# A nanobody against Pseudomonas acyl carrier protein

The surface covered by this nanobody was a largely helical patch of the acyl carrier protein from Pseudomonas. It brought together methionine, leucine and aspartate side chains from late in the chain, a proline and a valine from the middle, and the polar residues of the N terminus.

Target sequence: MNRNEIQQHVFNTIGRILVDKSEIHEDSSFKDLMLDEDDVNELFKQLQDDYGFEFPAAVKLRAVEKPEELILPMLVDLILMLKKDQPKRSGEKTEGTSKE

Starting nanobody (VHH): QVQLQESGGGLVQPGGSLRLSCAASGSLSSLKGVGWYRQAPGKQREQVATILNSGLIVYADSVKGRFTISRDNAKNTVYLQMNSLKPEDTAVYYCNAKNIDPSQNLVESWGQGTQVTVSS

This is the structural model for those sequences.
Amino acid sequence: MNRNEIQQHVFNTIGRILVDKSEIHEDSSFKDLMLDEDDVNELFKQLQDDYGFEFPAAVKLRAVEKPEELILPMLVDLILMLKKDQPKRSGEKTEGTSKE
Amino acid sequence: QVQLQESGGGLVQPGGSLRLSCAASGSLSSLKGVGWYRQAPGKQREQVATILNSGLIVYADSVKGRFTISRDNAKNTVYLQMNSLKPEDTAVYYCNAKNIDPSQNLVESWGQGTQVTVSS
Repeated sequence: MNRNEIQQHVFNTIGRILVDKSEIHEDSSFKDLMLDEDDVNELFKQLQDDYGFEFPAAVKLRAVEKPEELILPMLVDLILMLKKDQPKRSGEKTEGTSKE
Repeated sequence: QVQLQESGGGLVQPGGSLRLSCAASGSLSSLKGVGWYRQAPGKQREQVATILNSGLIVYADSVKGRFTISRDNAKNTVYLQMNSLKPEDTAVYYCNAKNIDPSQNLVESWGQGTQVTVSS
């Protein structure tokens, strides 16, 4: 699973949680998205379930307490780096991406 | 492909400290992330500490407040300062570097590991 697929999945997940947000930009912060604590918890829970790892508590706390400091590219890169089903051997690629 | 070499492991008493180093053969600043993983006998390898290219630092909950990751880009070296060590910290510690290829797929490099043993 490549970074573009992770980014799209993150956008889709936020879009389902955030009824009021009309548009999500690739560089939006958690502050721009106006996520309250329940939304943040739901987002992280869904992403943890999807990618098979737990975000450190400090990252979840930052998303609630300092939402302007966490932008979507940082979240996407964090998932790319911590997802358990992707610590691949050097040079291995994921074919059959979820691009429809 | 970057080569990684760990050093600084050893035997230490509970409550003690160690500093691990990971020397990289290439520029750390060109990587998406660098960090430390560990694997205890019979357990899965787990993330310990990671620095993203953005400067975001992520610790596993079990080491937060006791371990500090840092990097020196001029020396292409990443460090893990481990304080207040516990027997459960006993593991082989691996340096890990992450980047993406032109197709946006994750590419990883791993060191050979350094043993840390915390024994009373």

Every structure and outcome described here was predicted by computation, and no binding was measured. Residues are numbered sequentially along each chain, without an antibody numbering scheme. A script chose the replacements, all in the nanobody, and each mutant was built from and compared with the reference, meaning the best design up to that point.

## p.Val58Ile

Computed binding was about the same after p.Val58Ile in CDR2. Valine had rested against target Pro56, Val59 and Leu78, whereas isoleucine, in a shifted pose, met Pro56 and Leu82. The nanobody's framework also lost contacts with target Met81 and Leu82. The larger side chain seemed only to rearrange the interface, and it was not kept.

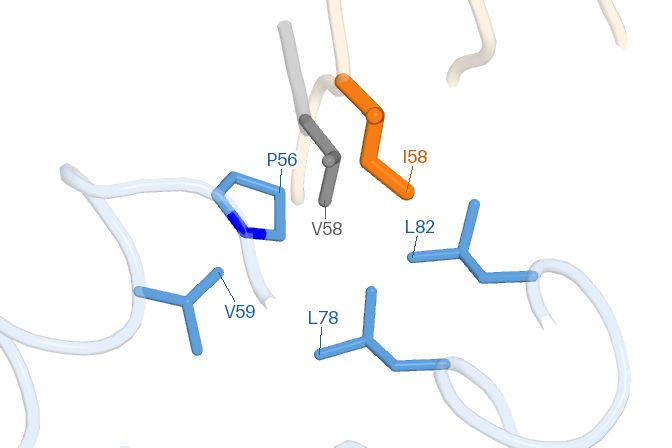
The p.Val58Ile site, with the old side chain in gray, the new one in orange, and target Pro56, Val59, Leu78 and Leu82 in blue. Dashes in these pictures mark polar contacts in a single prediction; the discussion ignores those that don't recur across predictions.

## p.Ile100Thr

In CDR3, p.Ile100Thr left computed binding essentially unchanged. Threonine lay against target Arg3 as isoleucine had, while nanobody Val58 exchanged target Val59 for Leu82. Both side chains branch at the beta carbon, and that shape may have sufficed beside the arginine. The reference kept its isoleucine.

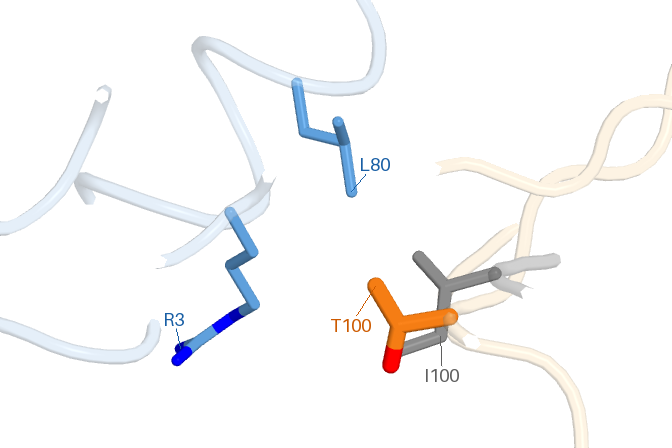
Replacement p.Ile100Thr beside target Arg3 and Leu80.

## p.Gly33Asn

Computed binding went down with p.Gly33Asn in CDR1. Glycine had only grazed target Met81, and asparagine pressed against both Asp77 and Met81. The pose moved, separating nanobody Leu52 from Met81 and breaking the backbone hydrogen bond between nanobody Ser103 and target Asn2. The amide was perhaps too bulky or too polar for this spot.

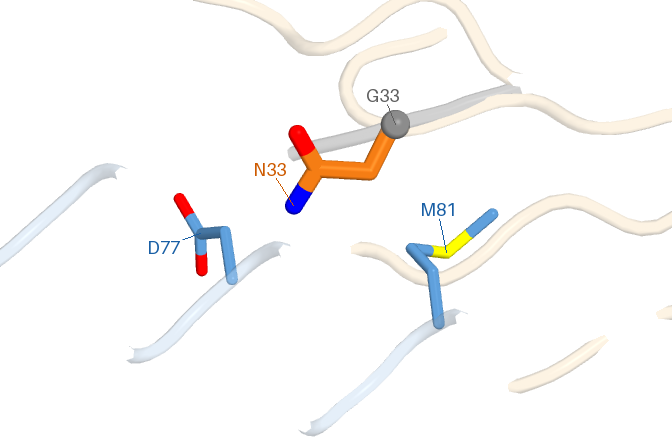
Target Asp77 and Met81 near p.Gly33Asn, with the old binder laid onto the new pose.

## p.Ser54Leu

The CDR2 replacement p.Ser54Leu made little difference to computed binding. Leucine settled against target Met74, which serine had scarcely reached. As the pose shifted, nanobody Leu52 gained target Leu82 and nanobody Leu56 gained target Val59, but framework Tyr37 and Gln47 lost their partners. Gains and losses apparently balanced, and serine stayed.

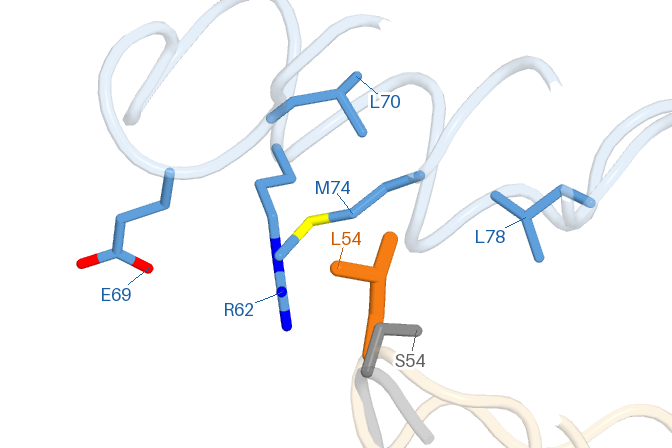
Replacement p.Ser54Leu among target Arg62, Glu69, Leu70, Met74 and Leu78.

## p.Asn105Ser

With p.Asn105Ser in CDR3, computed binding held steady. Asparagine had brushed target Met1 and Asn2, and serine brushed only Asn2. With so little direct contact at stake, another small polar residue appeared to serve equally well, and the reference was unchanged.

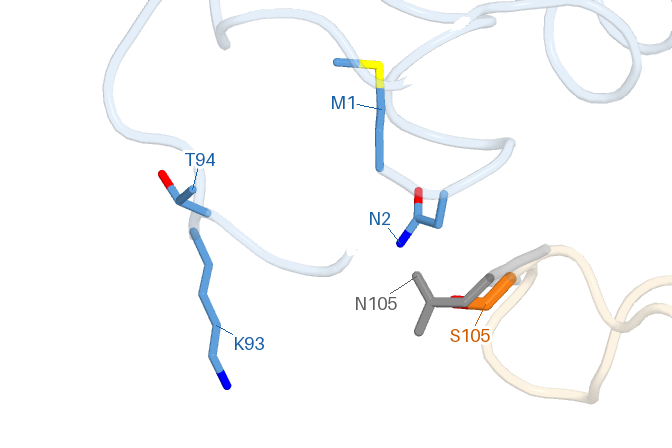
The p.Asn105Ser site with target Met1, Asn2, Lys93 and Thr94.

## p.Glu108Lys

The charge reversal p.Glu108Lys, in CDR3, sent computed binding down. Glutamate had made no persistent contact with the target, yet the lysine mutant could not be placed reliably on it. An effect on overall charge or on the loop's shape was possible, but the contacts did not explain the result.

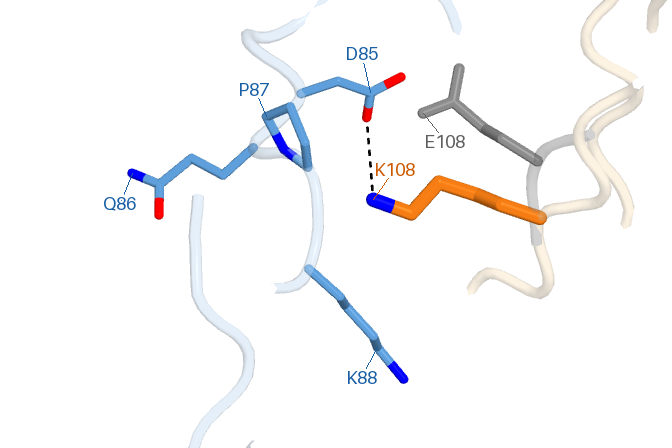
Replacement p.Glu108Lys with target Asp85, Gln86, Pro87 and Lys88.

## p.Ser103Arg

Computed binding hardly moved with p.Ser103Arg in CDR3. Arginine preserved the backbone hydrogen bond that serine had made to target Asn2, and its long charged side chain found no steady new partner. Framework contacts with target Met81 lapsed at no evident cost. Side-chain identity seemed to matter little here, and serine was retained.

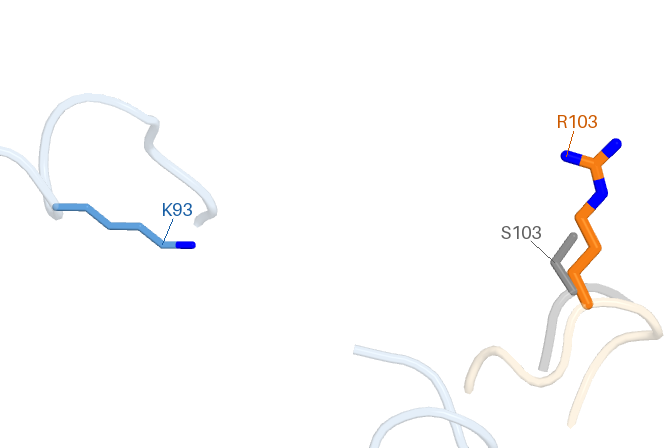
The p.Ser103Arg site and target Lys93.

## p.Asn105Gly

After p.Asn105Gly in CDR3, computed binding went down sharply. The asparagine had made only glancing contact with target Met1 and Asn2, but with glycine the complex had no dependable predicted arrangement. Since serine had been tolerated, loss of the amide was an unlikely cause. Glycine's backbone freedom may instead have loosened the loop facing the target's N terminus.

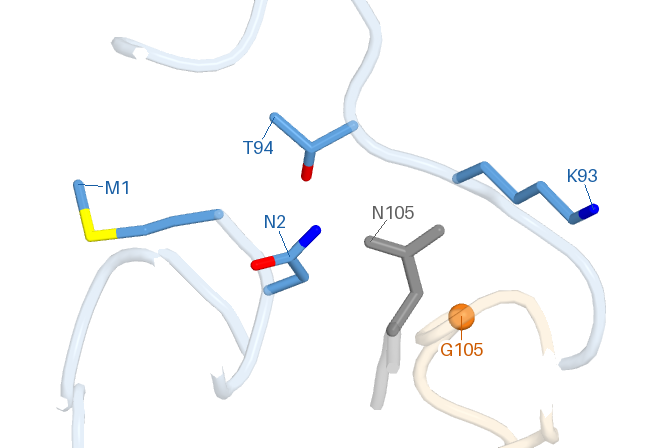
Mutant p.Asn105Gly laid onto the earlier design's pose, with target Met1, Asn2, Lys93 and Thr94.

## p.Gly33Ala

Adding a methyl group in CDR1 through p.Gly33Ala kept computed binding level. Alanine made fuller contact with target Met81 than glycine had. In the adjusted pose, nanobody Ile100 reached target Leu80 and nanobody Val58 left target Val59. Taken with the asparagine mutant, this suggested room for a very small side chain but no reward for it, and glycine remained.

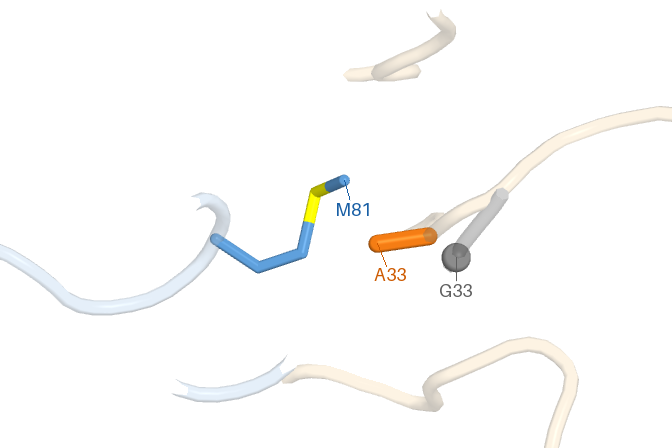
Replacement p.Gly33Ala next to target Met81.

## p.Leu56Phe

Computed binding went up with p.Leu56Phe in CDR2. Leucine had leaned on target Met74 alone, while phenylalanine spanned Arg62, Met74 and Leu78. The pose shifted, bringing framework Asp61 against target Ala57 and drawing nanobody Leu52 off target Met81. A broad aromatic ring can cover aliphatic side chains and lie along an arginine at once, which probably suited this mixed patch. This mutant became the reference.

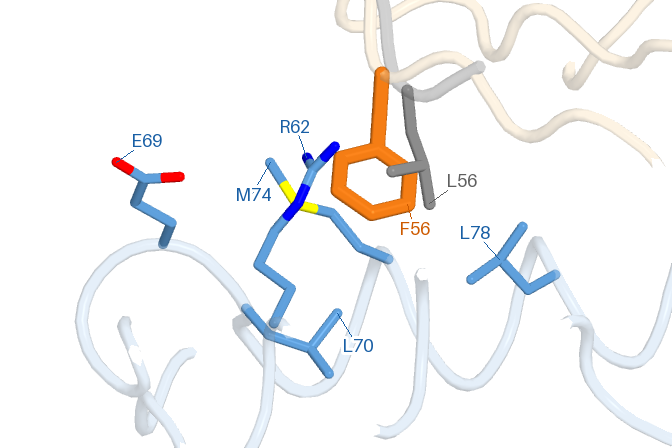
The p.Leu56Phe site with target Arg62, Glu69, Leu70, Met74 and Leu78.

## p.Lys32Tyr

In CDR1, p.Lys32Tyr drove computed binding far down. Lysine had touched target Leu80 while sitting close to the like charge of target Arg3. Tyrosine removed that potential repulsion, but the prediction no longer settled on a trustworthy pose. A rigid ring may have been unable to fit where the slender, flexible lysine had.

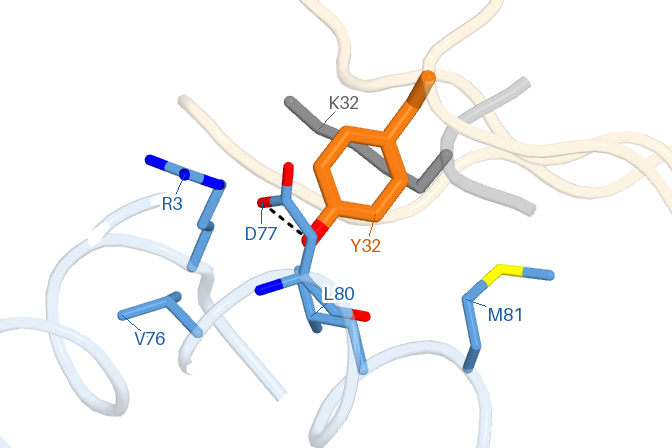
Replacement p.Lys32Tyr with target Arg3, Val76, Asp77, Leu80 and Met81.

## p.Val34Pro

Computed binding went down steeply with p.Val34Pro in CDR1. Valine had been in marginal contact with target Met81, and the mutant's placement on the target was uncertain. Proline restricts the backbone and lacks an amide hydrogen, so the damage more plausibly lay in the nanobody's own structure than in that faint contact.

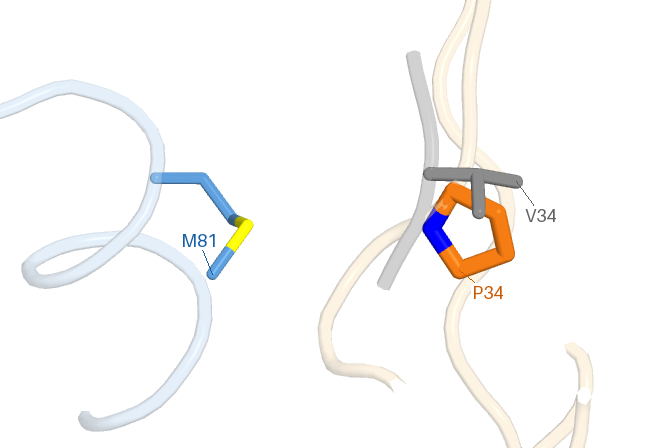
The p.Val34Pro site and target Met81.

## p.Leu52Ile

Exchanging isomers in CDR2, p.Leu52Ile, produced no clear change in computed binding. Leucine had covered target Met74, Asp77 and Leu78, and isoleucine covered Leu78 and Met81 in a shifted pose. Nanobody Ser54 took up the Met74 contact and nanobody Phe56 reached target Val59, so neighbors seemed to compensate. The reference kept leucine.

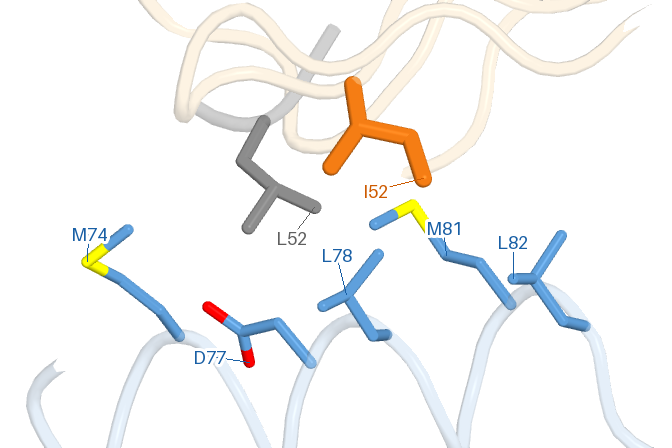
Replacement p.Leu52Ile facing target Met74, Asp77, Leu78, Met81 and Leu82.

## p.Ile100Met

With p.Ile100Met in CDR3, computed binding went down. Methionine maintained isoleucine's contact with target Arg3 and extended to target Leu80, but nanobody Lys32 and Leu106 both lost their hold on that leucine. The longer, unbranched chain appeared to displace its neighbors, a cost not seen with the compact threonine.

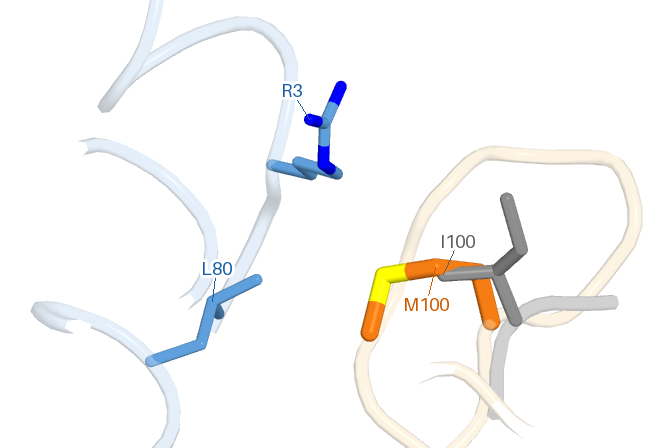
Target Arg3 and Leu80 near p.Ile100Met, with the old binder laid onto the new pose.

## p.Ser54Gly

The CDR2 replacement p.Ser54Gly moved computed binding up. Serine had skimmed target Met74, whereas glycine formed a backbone hydrogen bond to target Arg62. In the accompanying change of pose, nanobody Lys32 left target Arg3 and Leu80, came against Met81 and formed a salt bridge with Asp77. Framework Tyr37 gave up its hydrogen bond to the backbone of target Met81.

Leucine at this position had brought no net gain in the starting design. Removing the side chain may have allowed a closer approach or a different turn, letting the lysine trade a repulsion for an attraction. The new reference carried Gly54 along with Phe56.

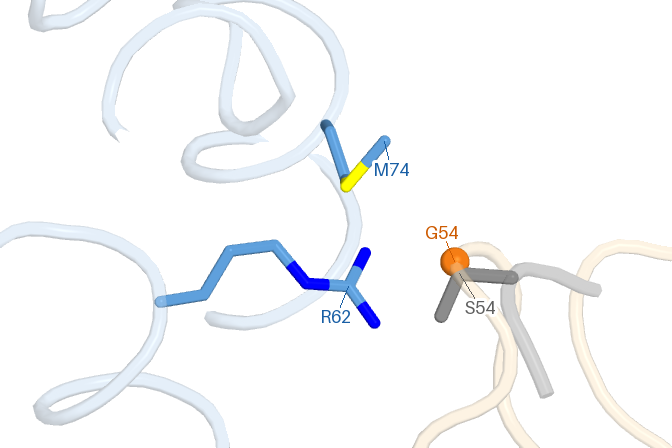
Replacement p.Ser54Gly with target Arg62 and Met74, the old binder laid onto the new pose.

## p.Asn53Val

Computed binding went up when p.Asn53Val was introduced into CDR2. Asparagine had been hydrogen-bonded to target Asp77, and valine instead nestled against target Met74 and Leu78. Nanobody Ile100 lost contact with Asp77, and nanobody Gln104 eased away from target Arg3 while keeping their backbone hydrogen bond. Burying nonpolar surface was probably worth more than a hydrogen bond that competed with water, especially as Asp77 still had nanobody Lys32 for a partner. Val53 joined the reference.

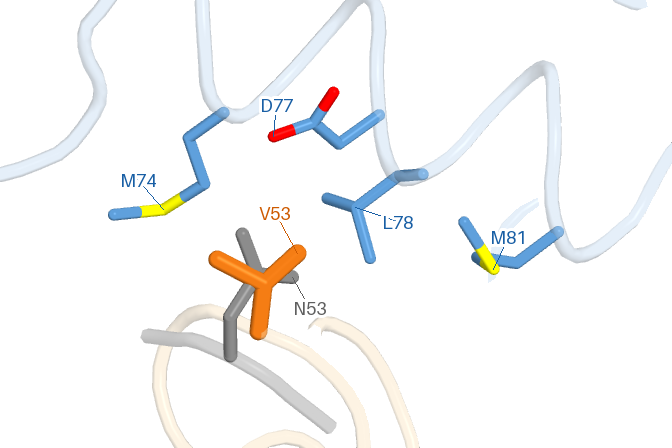
The p.Asn53Val site with target Met74, Asp77, Leu78 and Met81.

## p.Val58Ile in the altered CDR2

Made on this reference, p.Val58Ile again left computed binding about where it was. Valine by now lay at the fringe of target Pro56 and Leu82, and isoleucine made firmer contact with Pro56. A little more contact at the rim seemed to count for little, and valine stayed.

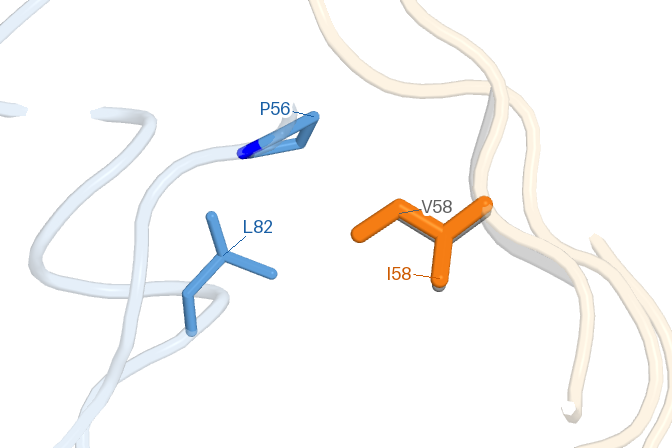
Replacement p.Val58Ile beside target Pro56 and Leu82.

## p.Asn105Asp

No appreciable change in computed binding followed p.Asn105Asp in CDR3. In the reference, asparagine formed a hydrogen bond with target Asn2, and aspartate did likewise. Similar size and a shared ability to accept hydrogen bonds presumably made the two interchangeable. The replacement was not carried forward.

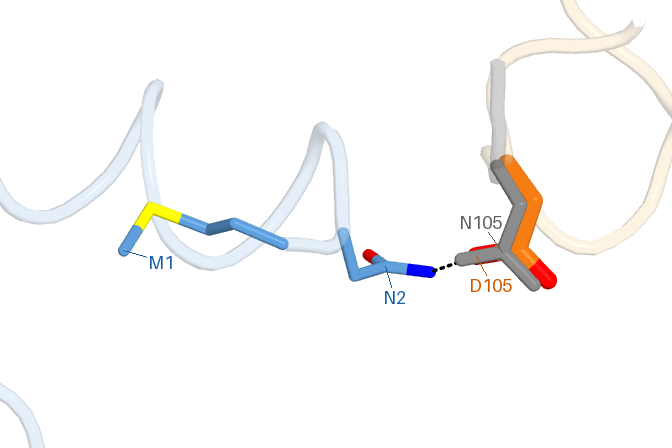
The p.Asn105Asp site with target Met1 and Asn2.

## p.Gln104Asn

Shortening a CDR3 side chain by p.Gln104Asn left computed binding much the same. Asparagine retained glutamine's backbone hydrogen bonds with target Asn2 and Arg3 and its contact with Asn4. It also lay against Arg3 and added a hydrogen bond to Asn4, without evident benefit. The shared backbone pairing was probably what mattered, and glutamine was kept.

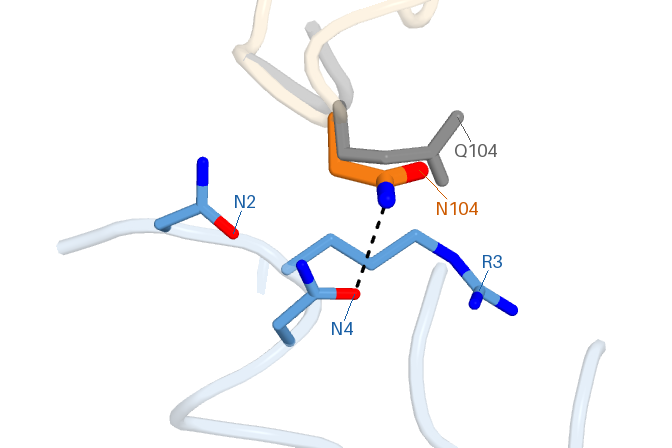
Target Asn2, Arg3 and Asn4 near p.Gln104Asn, with the old binder laid onto the new pose.

## p.Asn53Val + p.Ser54Gly + p.Leu56Phe

The best design overall carried p.Asn53Val + p.Ser54Gly + p.Leu56Phe, all in CDR2. Its computed binding was far above that of the starting nanobody, and its interface was predicted with confidence.

Final sequence: QVQLQESGGGLVQPGGSLRLSCAASGSLSSLKGVGWYRQAPGKQREQVATILVGGFIVYADSVKGRFTISRDNAKNTVYLQMNSLKPEDTAVYYCNAKNIDPSQNLVESWGQGTQVTVSS

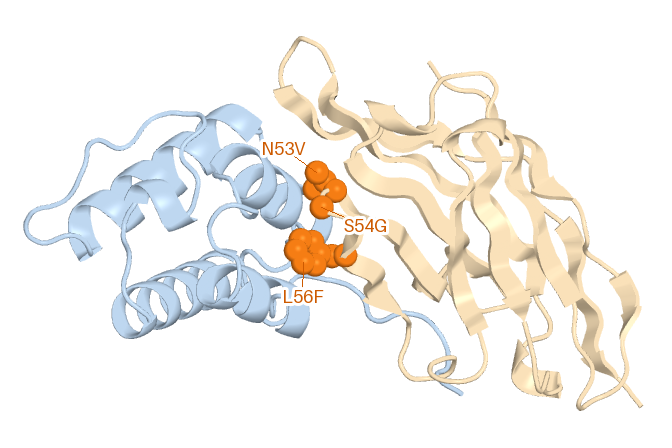
The whole final complex, with the target in pale blue, the binder in pale orange and the side chains that differ from the start as orange spheres.

## What the target asked of a binder

The predictions favored a hydrophobic CDR2 over the target's helical surface. Nanobody Leu52 covered target Leu78, Met81 and Leu82, and nanobody Val53 covered target Met74 and Leu78. An aromatic ring at nanobody position 56 lay across target Ala58, Val59, Arg62 and Leu78, while glycine at position 54 offered its backbone to Arg62. Beside this patch, nanobody Lys32 supplied a flexible positive partner for target Asp77.

In CDR3, the favored arrangement joined nanobody residues 103 to 105 to target Asn2 and Arg3, largely through backbone hydrogen bonds, and accepted several polar side chains. Nanobody Lys98, Ile100 and Leu106 together covered target Leu80 and Met81, with a compact branched residue preferred at position 100.

The predictions disfavored tyrosine at nanobody position 32, asparagine at 33, proline at 34, methionine at 100, glycine at 105 and lysine at 108. Several of these positions had little or no contact with the target, so sparse contact did not make a residue safe to replace. Nor was extra contact sufficient: larger aliphatic side chains at positions 54 and 58 touched the target more closely without raising computed binding.